# Tuning a nanobody against a WXG100 protein

The target is a WXG100 family type VII secretion target from Chloroflexota, possibly a single domain of it.

Target sequence: MTTLHFDMDAGYQTADQIKAFRENVHEQLRALSARVNNQFVGGEWQGQAAEAFRTEFNDWANYQLLPQLNALESLELALRTHVDNWGQTSSSFMP

Starting nanobody: QVQLVESGGGLVQAGGSLRLSCAASGLTSNLIIRGWFRQAPGKEREFVAAIEWDGSTEYADSVKGRFTISRDNSKNTQYLQMNSLKPEDTAVYYCAAGAVSGYYGPPAFGYWGQGTQVTVSS

This is the structural model for those sequences.
Amino acid sequence: MTTLHFDMDAGYQTADQIKAFRENVHEQLRALSARVNNQFVGGEWQGQAAEAFRTEFNDWANYQLLPQLNALESLELALRTHVDNWGQTSSSFMP
Amino acid sequence: QVQLVESGGGLVQAGGSLRLSCAASGLTSNLIIRGWFRQAPGKEREFVAAIEWDGSTEYADSVKGRFTISRDNSKNTQYLQMNSLKPEDTAVYYCAAGAVSGYYGPPAFGYWGQGTQVTVSS
């Protein structure tokens, strides 16, 4: 009979890669926000249009990007839970 | 969804102390900055304190040496310890958080609590 196969090491490795990707995006966001808010707007580019851009950027980071980073963290944790559950089921089921 | 809920406000005599708490809910491990703002009647919301992801802090000049921001990441909670309170500290205090680093204007903070009243009597 065909038995479902699940590589637990691959499952945890994939969860680790999701975490690393999320952390990399977060680190790049930190650097980008510092450049936009501390150097570009109000320094290299001044005026009302520059301040409007600052607001646009900060709104995007807070209301669009951050919810996706939170969702990505949830996805990682869900995968780890699935791998844990499969490991317990596989330990009880020895084909 | 991130939610922020303040507590610890109240009435206190001048020279006294008060500790505000702000509990966050949702997945907040990605928040880069946490802050406190305040708003007195008829005035604009003003910056009080911020703590960055790396623990570095910034304070408004009017509160330096008297107020201390801190956080407990294991409880998703931030705090404002207010010492040597003055009547001019009377305001609604708001906790705030966001994904933006190095800029402490209100637009940098995407998430806000409901506010808690602090009243300092002379």

The site is helical, with a hydrophobic patch (Leu29, Ala61, Leu66, Leu69) among polar and charged residues. The nanobody's CDR1 loop lies near target Arg22, His26 and Asn70, CDR2 near target Arg30, and CDR3 across target Ser33, Asn58 and Asn62. Numbering runs sequentially along each chain, without an antibody scheme. Substituted residues are always the binder's, and the residues they touch are the target's.

Every structure here is computed, and every outcome comes from comparing predicted interfaces rather than from measurement.

## Thr28 to Ile, Tyr103 to Arg

Thr28 has no stable contact, while Tyr103 rests against Asn37 and Arg54. In the prediction, this variant seems to bind less strongly than the starting design, which remains the running best. Ile28 also finds no partner. Arg103 keeps the tyrosine's neighbors but brings positive charge close to target Arg54, a likely source of repulsion.

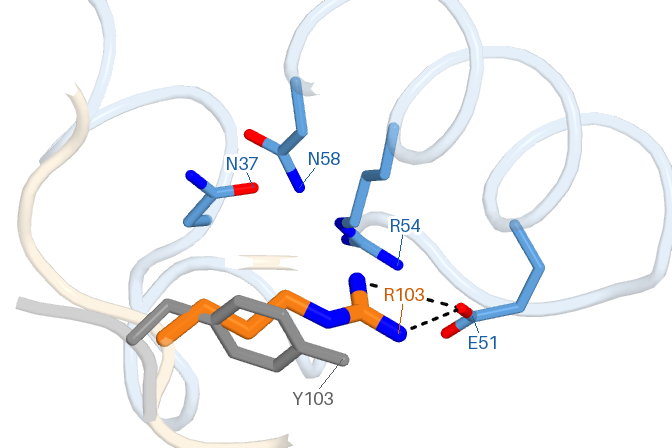
Tyr103 to Arg near target Asn37 and Arg54, with the old side chain gray, the new one orange and target residues blue. In every panel, a dashed line is a polar contact in that particular model; the text follows the consensus of the predictions, so the two can differ.

## Asn30 to Ile, Ser101 to Asp

Asn30 hydrogen-bonds to Arg22, Asn70 and the Leu69 backbone, and Ser101's backbone bonds to Ser33. Consider this pair, which tends to worsen predicted binding. The variant cannot be placed reliably, perhaps because isoleucine cannot make the amide's hydrogen bonds.

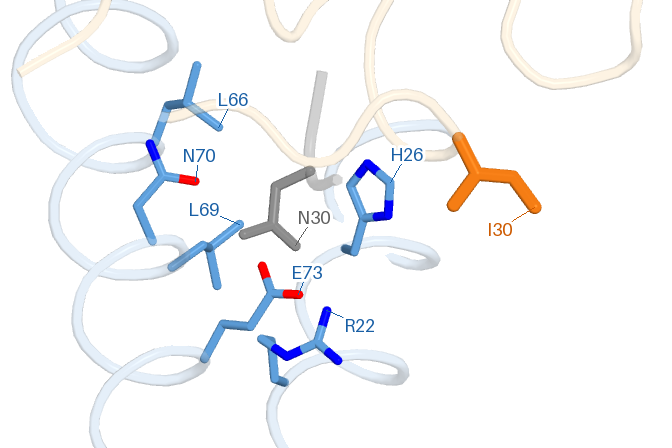
Asn30 to Ile, overlaid on the earlier pose, near target Arg22, His26 and Asn70.

## Ala99 to Lys, Val100 to Ile, Gly110 to Ile, Tyr111 to Phe

Ala99 touches Ala61 and Leu66, and Val100 touches Ser33 and Asn58. Gly110 and Tyr111 hydrogen-bond to Tyr63 and Asn62, respectively. What happens to predicted binding is that it drops sharply. No dependable pose emerges, though burying lysine in a hydrophobic patch is one plausible cost.

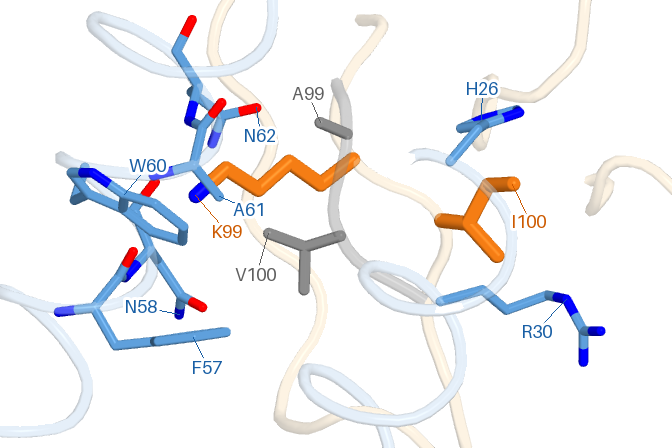
Val100 to Ile and Ala99 to Lys, overlaid on the earlier pose, near target Asn58, Ala61 and Asn62.

## Ser29 to Pro, Gly102 to Leu

Ser29 hydrogen-bonds to Glu73, and Gly102 grazes Asn38. The modelled variant seems to bind far less strongly than the running best, and its placement is uncertain. Both substitutions restrict the backbone, which may distort the loops.

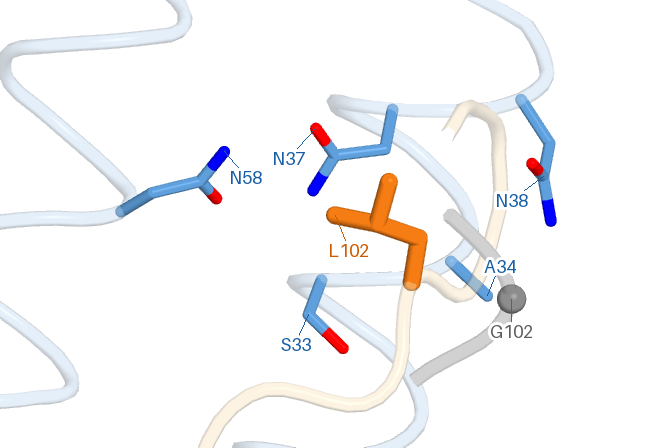
Gly102 to Leu, overlaid on the earlier pose, near target Asn37 and Asn38.

## Asn30 to His, Phe109 to Glu

Asn30 bonds to Arg22 and Asn70, while Phe109 only brushes Asn62 and Tyr63. This pair tends to worsen predicted binding greatly, leaving no trustworthy pose. Histidine may not fit the asparagine's bonding geometry, and losing the phenyl ring could unsettle CDR3.

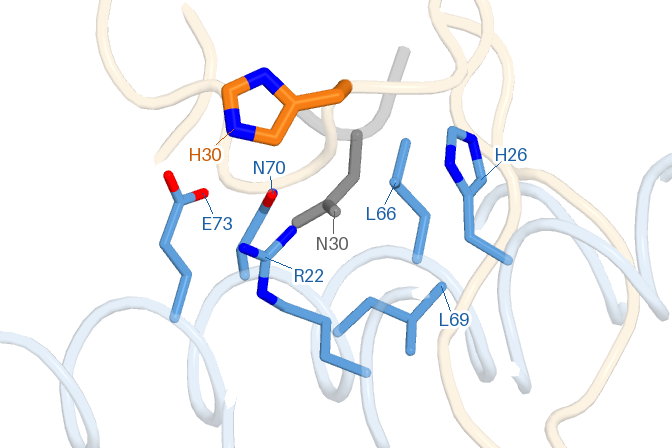
Asn30 to His, overlaid on the earlier pose, near target Arg22, His26 and Asn70.

## Thr28 to Ile, Ala99 to Ile

Thr28 lacks a partner, and Ala99 meets Ala61 and Leu66 while its backbone bonds to Asn62. With isoleucine at both positions, predicted binding goes up, and this becomes the running best.

Ile99 keeps those contacts and extends to His26 and Leu29, while Ile28 makes no lasting contact. Elsewhere, binder Ile32 leaves target Leu29 and Arg30. Better filling of the hydrophobic patch is the likely benefit, though neither substitution is tested alone.

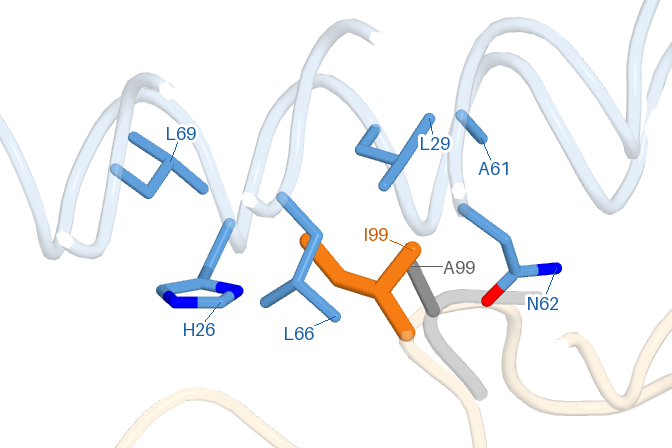
Ala99 to Ile among target His26, Leu29, Ala61 and Leu66.

## Ser29 to Glu, Val100 to Ala, Tyr103 to Lys, Tyr111 to Glu

Ser29 bonds to Glu73, and Val100 now only skims the surface. Tyr103 lies against Asn37 and Arg54, and Tyr111 against Tyr63 and Leu66. This variant seems, by computation, to bind far less strongly. Its pose is unresolved, but Glu29 and Lys103 could face like charges at target Glu73 and Arg54.

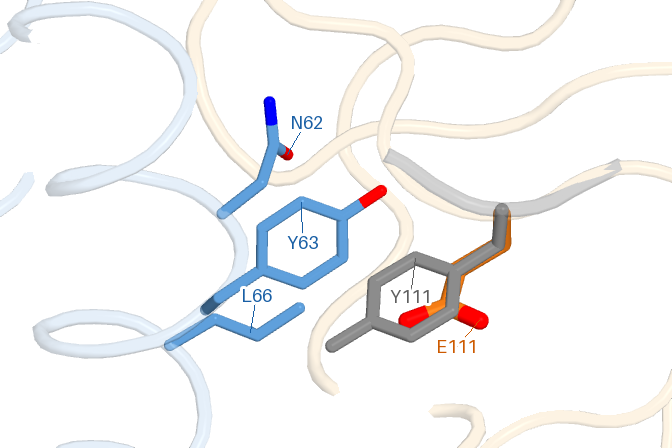
Tyr111 to Glu, overlaid on the earlier pose, near target Asn62, Tyr63 and Leu66.

## Leu27 to Pro, Tyr103 to Arg

Leu27 touches Asn70 and bonds to it through the backbone, while Tyr103 meets Asn37 and Arg54. Consider these substitutions, which greatly worsen predicted binding. With no reliable pose, a kinked CDR1 and repulsion from target Arg54 are only possibilities.

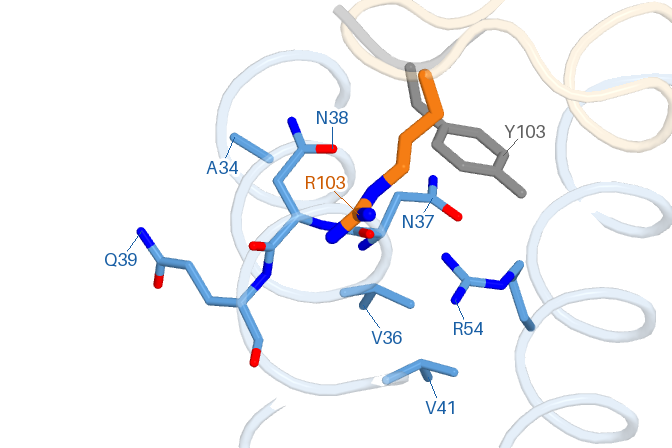
Tyr103 to Arg, overlaid on the earlier pose, near target Asn37, Asn38 and Arg54.

## Leu31 to Asp, Trp53 to Arg, Ser101 to Gly, Pro107 to Asn

Leu31 grazes Leu66, Trp53 now has no stable partner, Ser101's backbone bonds to Ser33, and Pro107 leans on Asn58. What happens to predicted binding is that it rises, so all four substitutions carry forward.

Asp31 forms a salt bridge with Arg22, Arg53 forms one with Glu23, and both touch His26. Gly101 keeps the Ser33 bond, and Asn107's backbone bonds to Asn58. Binder Glu52 also pairs with target Arg30, while binder Asn30 loses its bonds to Arg22 and His26. Matching the target's charges probably helps, but the credit belongs to the set.

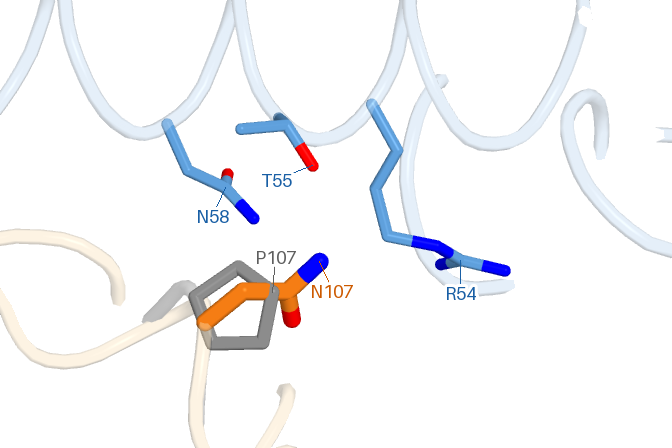
Pro107 to Asn near target Arg54, Thr55 and Asn58.

## Gly26 to Asn, Ile28 to Leu, Glu52 to Leu, Ala108 to Leu

Gly26 brushes Asn70, and Ile28 now rests on Asn70 and Glu73. Glu52 pairs with Arg30, and Ala108's backbone bonds to Asn62. The modelled variant seems to bind far less strongly and has no clear pose. Leu52 cannot make a salt bridge, which may be part of the cost.

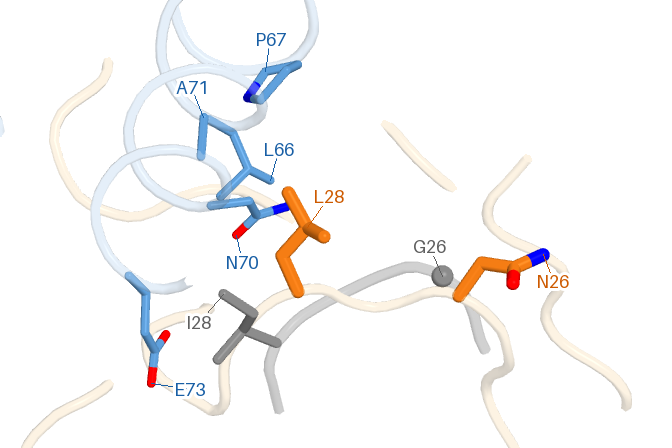
Ile28 to Leu and Gly26 to Asn, overlaid on the earlier pose, near target Asn70 and Glu73.

## Asp31 to Glu, Ile99 to Leu, Ala108 to Lys, Gly110 to Pro

Asp31 pairs with Arg22 and Ile99 fills the hydrophobic patch. The backbones of Ala108 and Gly110 bond to Asn62 and Tyr63. This set tends to worsen predicted binding severely, and its placement is doubtful. Proline, rigid and lacking an amide hydrogen, is one suspect.

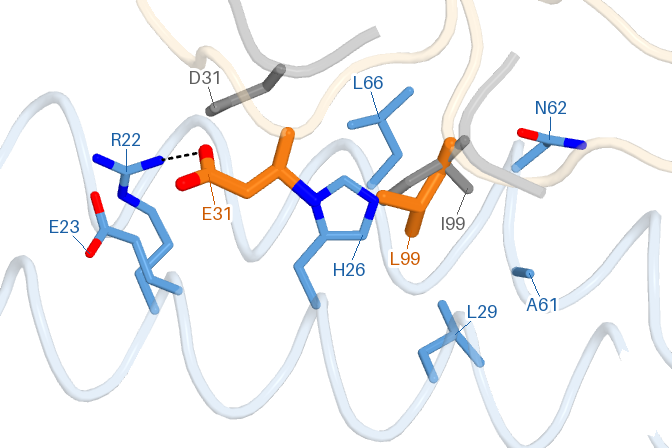
Ile99 to Leu and Asp31 to Glu near target Arg22, His26, Leu29 and Leu66.

## Asn30 to Asp, Gly105 to Ser

Neither Asn30 nor Gly105 holds a stable contact in the running best. With this pair, predicted binding goes up, and both substitutions are kept. Ser105 finds no partner, and Asp30 sits near the like-charged Glu73, so the contacts do not explain the gain.

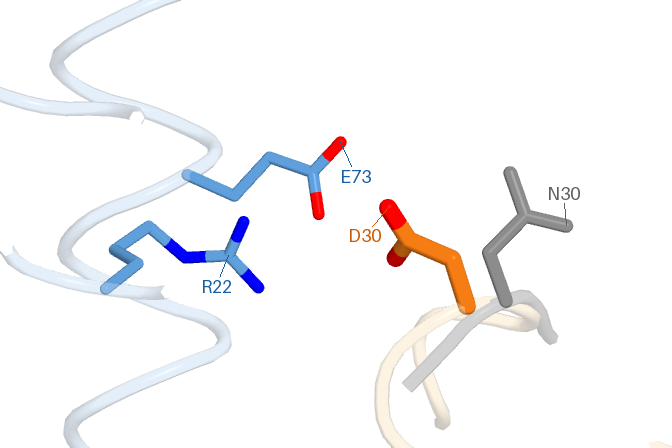
Asn30 to Asp near target Arg22 and Glu73.

## Gly102 to Leu, Phe109 to Trp

Gly102's backbone now bonds to Asn38, and Phe109 lightly touches Asn62. In the prediction, this variant seems to bind far less strongly than the running best. It has no convincing pose, perhaps because the added bulk keeps CDR3 from lying close.

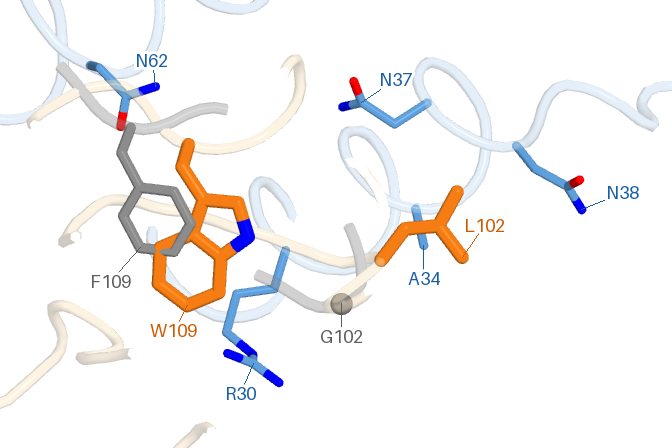
Gly102 to Leu and Phe109 to Trp near target Asn37, Asn38 and Asn62.

## Gly98 to Ser, Gly101 to Tyr

Gly98 skims Asn62 and Leu66, and Gly101's backbone bonds to Ser33. Consider this pair, which tends to worsen predicted binding. Ser98 gains a hydrogen bond to Asn62 and Tyr101 adds packing against Arg30, but binder Asp31 loses its salt bridge to Arg22. That loss may outweigh the local gains.

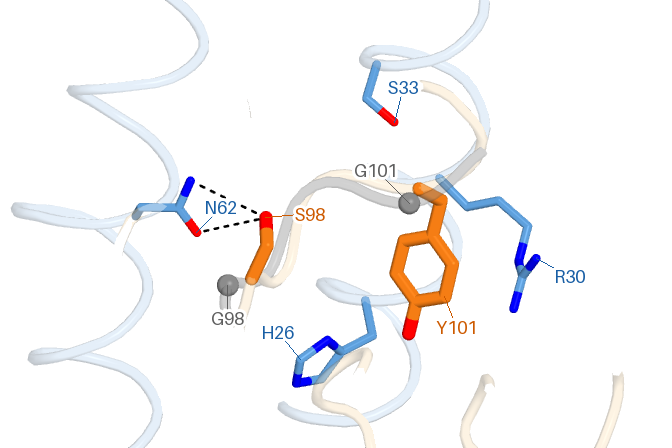
Gly101 to Tyr and Gly98 to Ser near target Arg30, Ser33 and Asn62.

## Asp30 to Ser, Ile32 to Leu, Arg53 to Trp, Asn107 to Tyr

Asp30 lies near Glu73, Ile32 touches Leu66, Arg53 pairs with Glu23, and Asn107's backbone bonds to Asn58. What happens to predicted binding is that it falls steeply. Leu32 still meets Leu66, but Ser30 and Tyr107 make only glancing contact. Trp53 lies against His26 and Arg30, which probably cannot make up for the missing salt bridge.

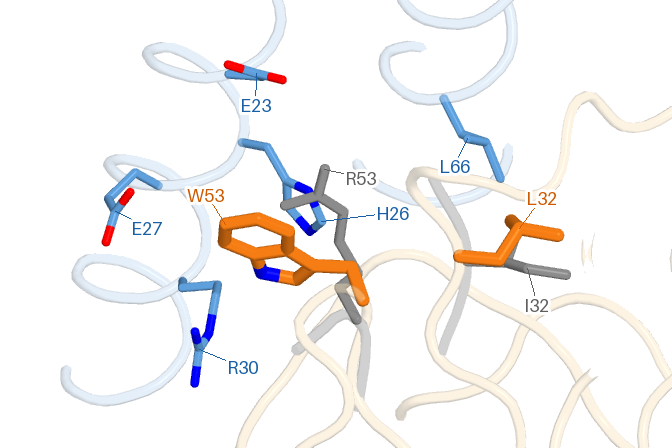
Arg53 to Trp and Ile32 to Leu near target Glu23, His26, Arg30 and Leu66.

## Gly102 to Asp, Gly110 to Pro

These glycines bond through their backbones to Asn38 and Tyr63, respectively. The modelled variant seems to bind far less strongly and cannot be positioned with confidence. Those bonds may depend on glycine's small size or flexibility.

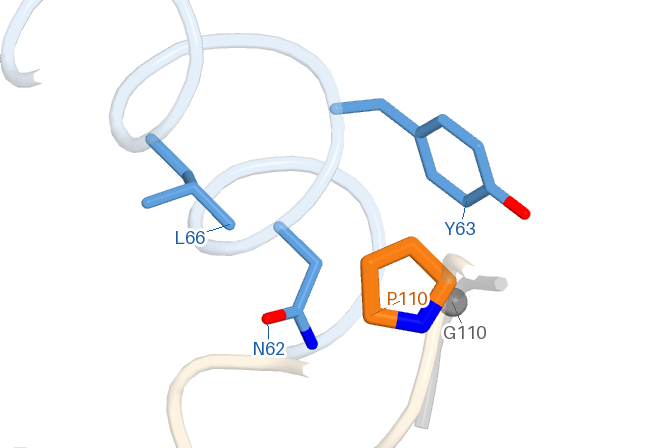
Gly110 to Pro near target Asn62, Tyr63 and Leu66.

## Asp31 to Tyr, Gly102 to Glu, Ala108 to Asp, Tyr111 to Thr

Asp31 pairs with Arg22, Gly102 bonds to Asn38, and Ala108 and Tyr111 bond to Asn62. This combination tends to worsen predicted binding greatly, and the pose shifts. Tyr31 packs broadly and hydrogen-bonds to Arg22, Asp108 bonds to Asn38, Thr111 bonds to Tyr63, and Glu102 has no stable partner. The salt bridges to target Arg22 and Glu23 both disappear, likely costing more than the new contacts return.

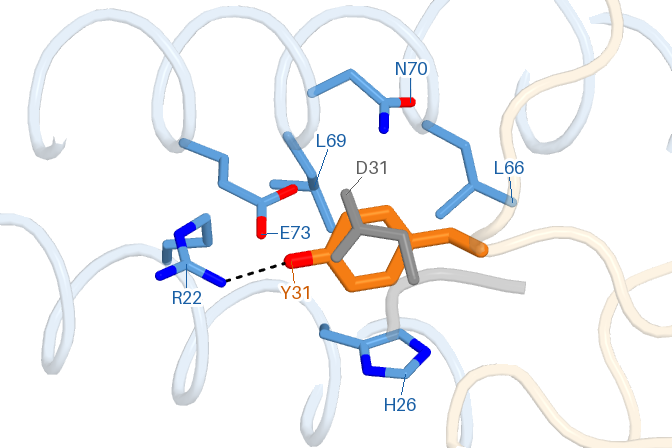
Asp31 to Tyr near target Arg22, His26, Leu66 and Asn70.

## Ile28 to Thr, Arg53 to Asp, Tyr103 to Trp, Ala108 to Leu

Ile28 rests on Asn70 and Glu73, Arg53 pairs with Glu23, Tyr103 now hydrogen-bonds to Arg54, and Ala108 bonds to Asn62. Predicted binding goes down sharply, with no settled pose. One plausible cause is that Asp53 would repel target Glu23.

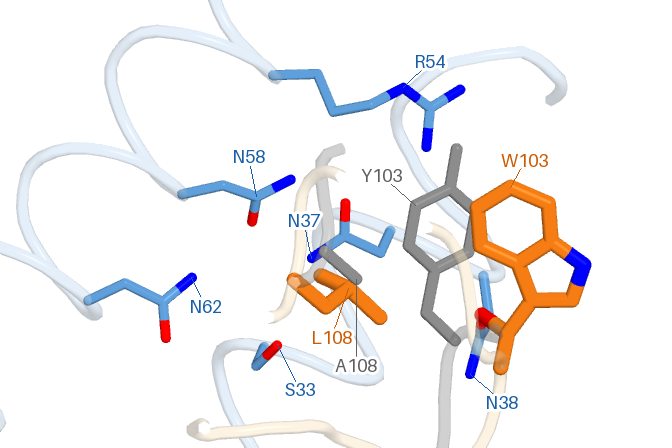
Tyr103 to Trp and Ala108 to Leu near target Asn37, Arg54 and Asn62.

## Arg53 to Pro, Ile99 to Val

Arg53 engages Glu23 and His26, while Ile99 spans the hydrophobic patch as far as His26. By computation, this variant seems to bind far less strongly. Pro53 touches only Arg30, and the shorter Val99 stays in the patch but no longer reaches His26. The lost salt bridge and reduced contact with target His26 may both contribute.

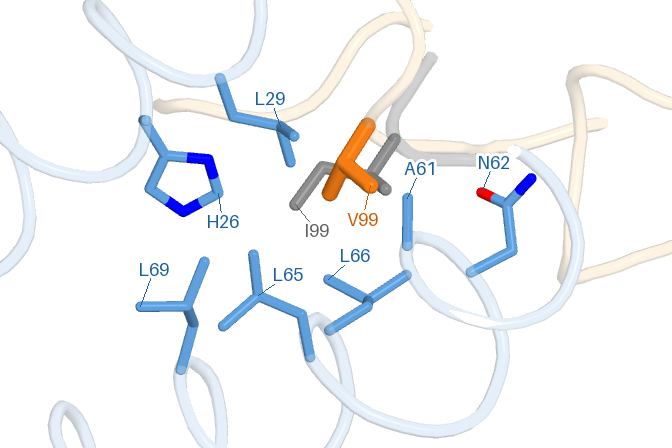
Ile99 to Val among target His26, Leu29, Ala61 and Leu66.

## The final design

The overall best is the Asn30 to Asp, Gly105 to Ser variant, which also inherits Ile28, Asp31, Arg53, Ile99, Gly101 and Asn107. It is predicted to bind far better than the start, with a confidently modelled interface.

Final sequence: QVQLVESGGGLVQAGGSLRLSCAASGLISDDIIRGWFRQAPGKEREFVAAIERDGSTEYADSVKGRFTISRDNSKNTQYLQMNSLKPEDTAVYYCAAGIVGGYYSPNAFGYWGQGTQVTVSS

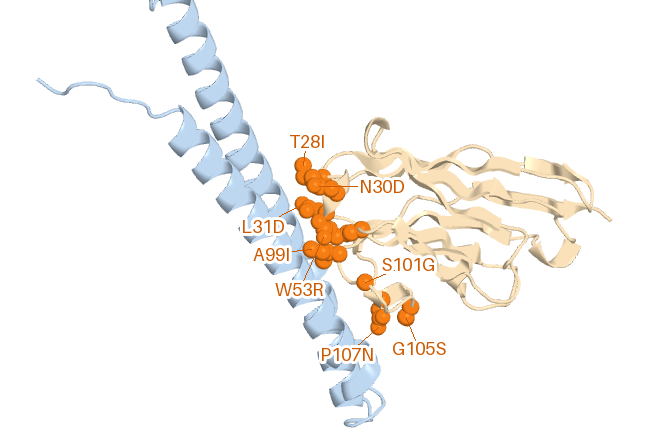
The final complex, with the target pale blue, the binder pale orange and side chains that differ from the start as orange spheres.

## What this target wants

Every variant combines substitutions, so preferences at single positions are inferences. At the center, the predictions favor a hydrophobic side chain at binder position 99, with isoleucine reaching target His26, Leu29, Ala61 and Leu66. Beside it they favor complementary charges: binder Asp31, Glu52 and Arg53 opposite target Arg22, Arg30 and Glu23. Binder Ile28 adds packing against target Asn70 and Glu73.

Much of CDR3 engages through its backbone, and the predictions favor small residues at binder Gly101, Gly102, Ala108 and Gly110. They also favor keeping binder Tyr103 against target Asn37 and Arg54, and binder Tyr111 against target Asn62 and Tyr63. They disfavor variants that put bulk or proline at those small positions, place positive charge beside target Arg54, or trade a salt bridge for extra packing.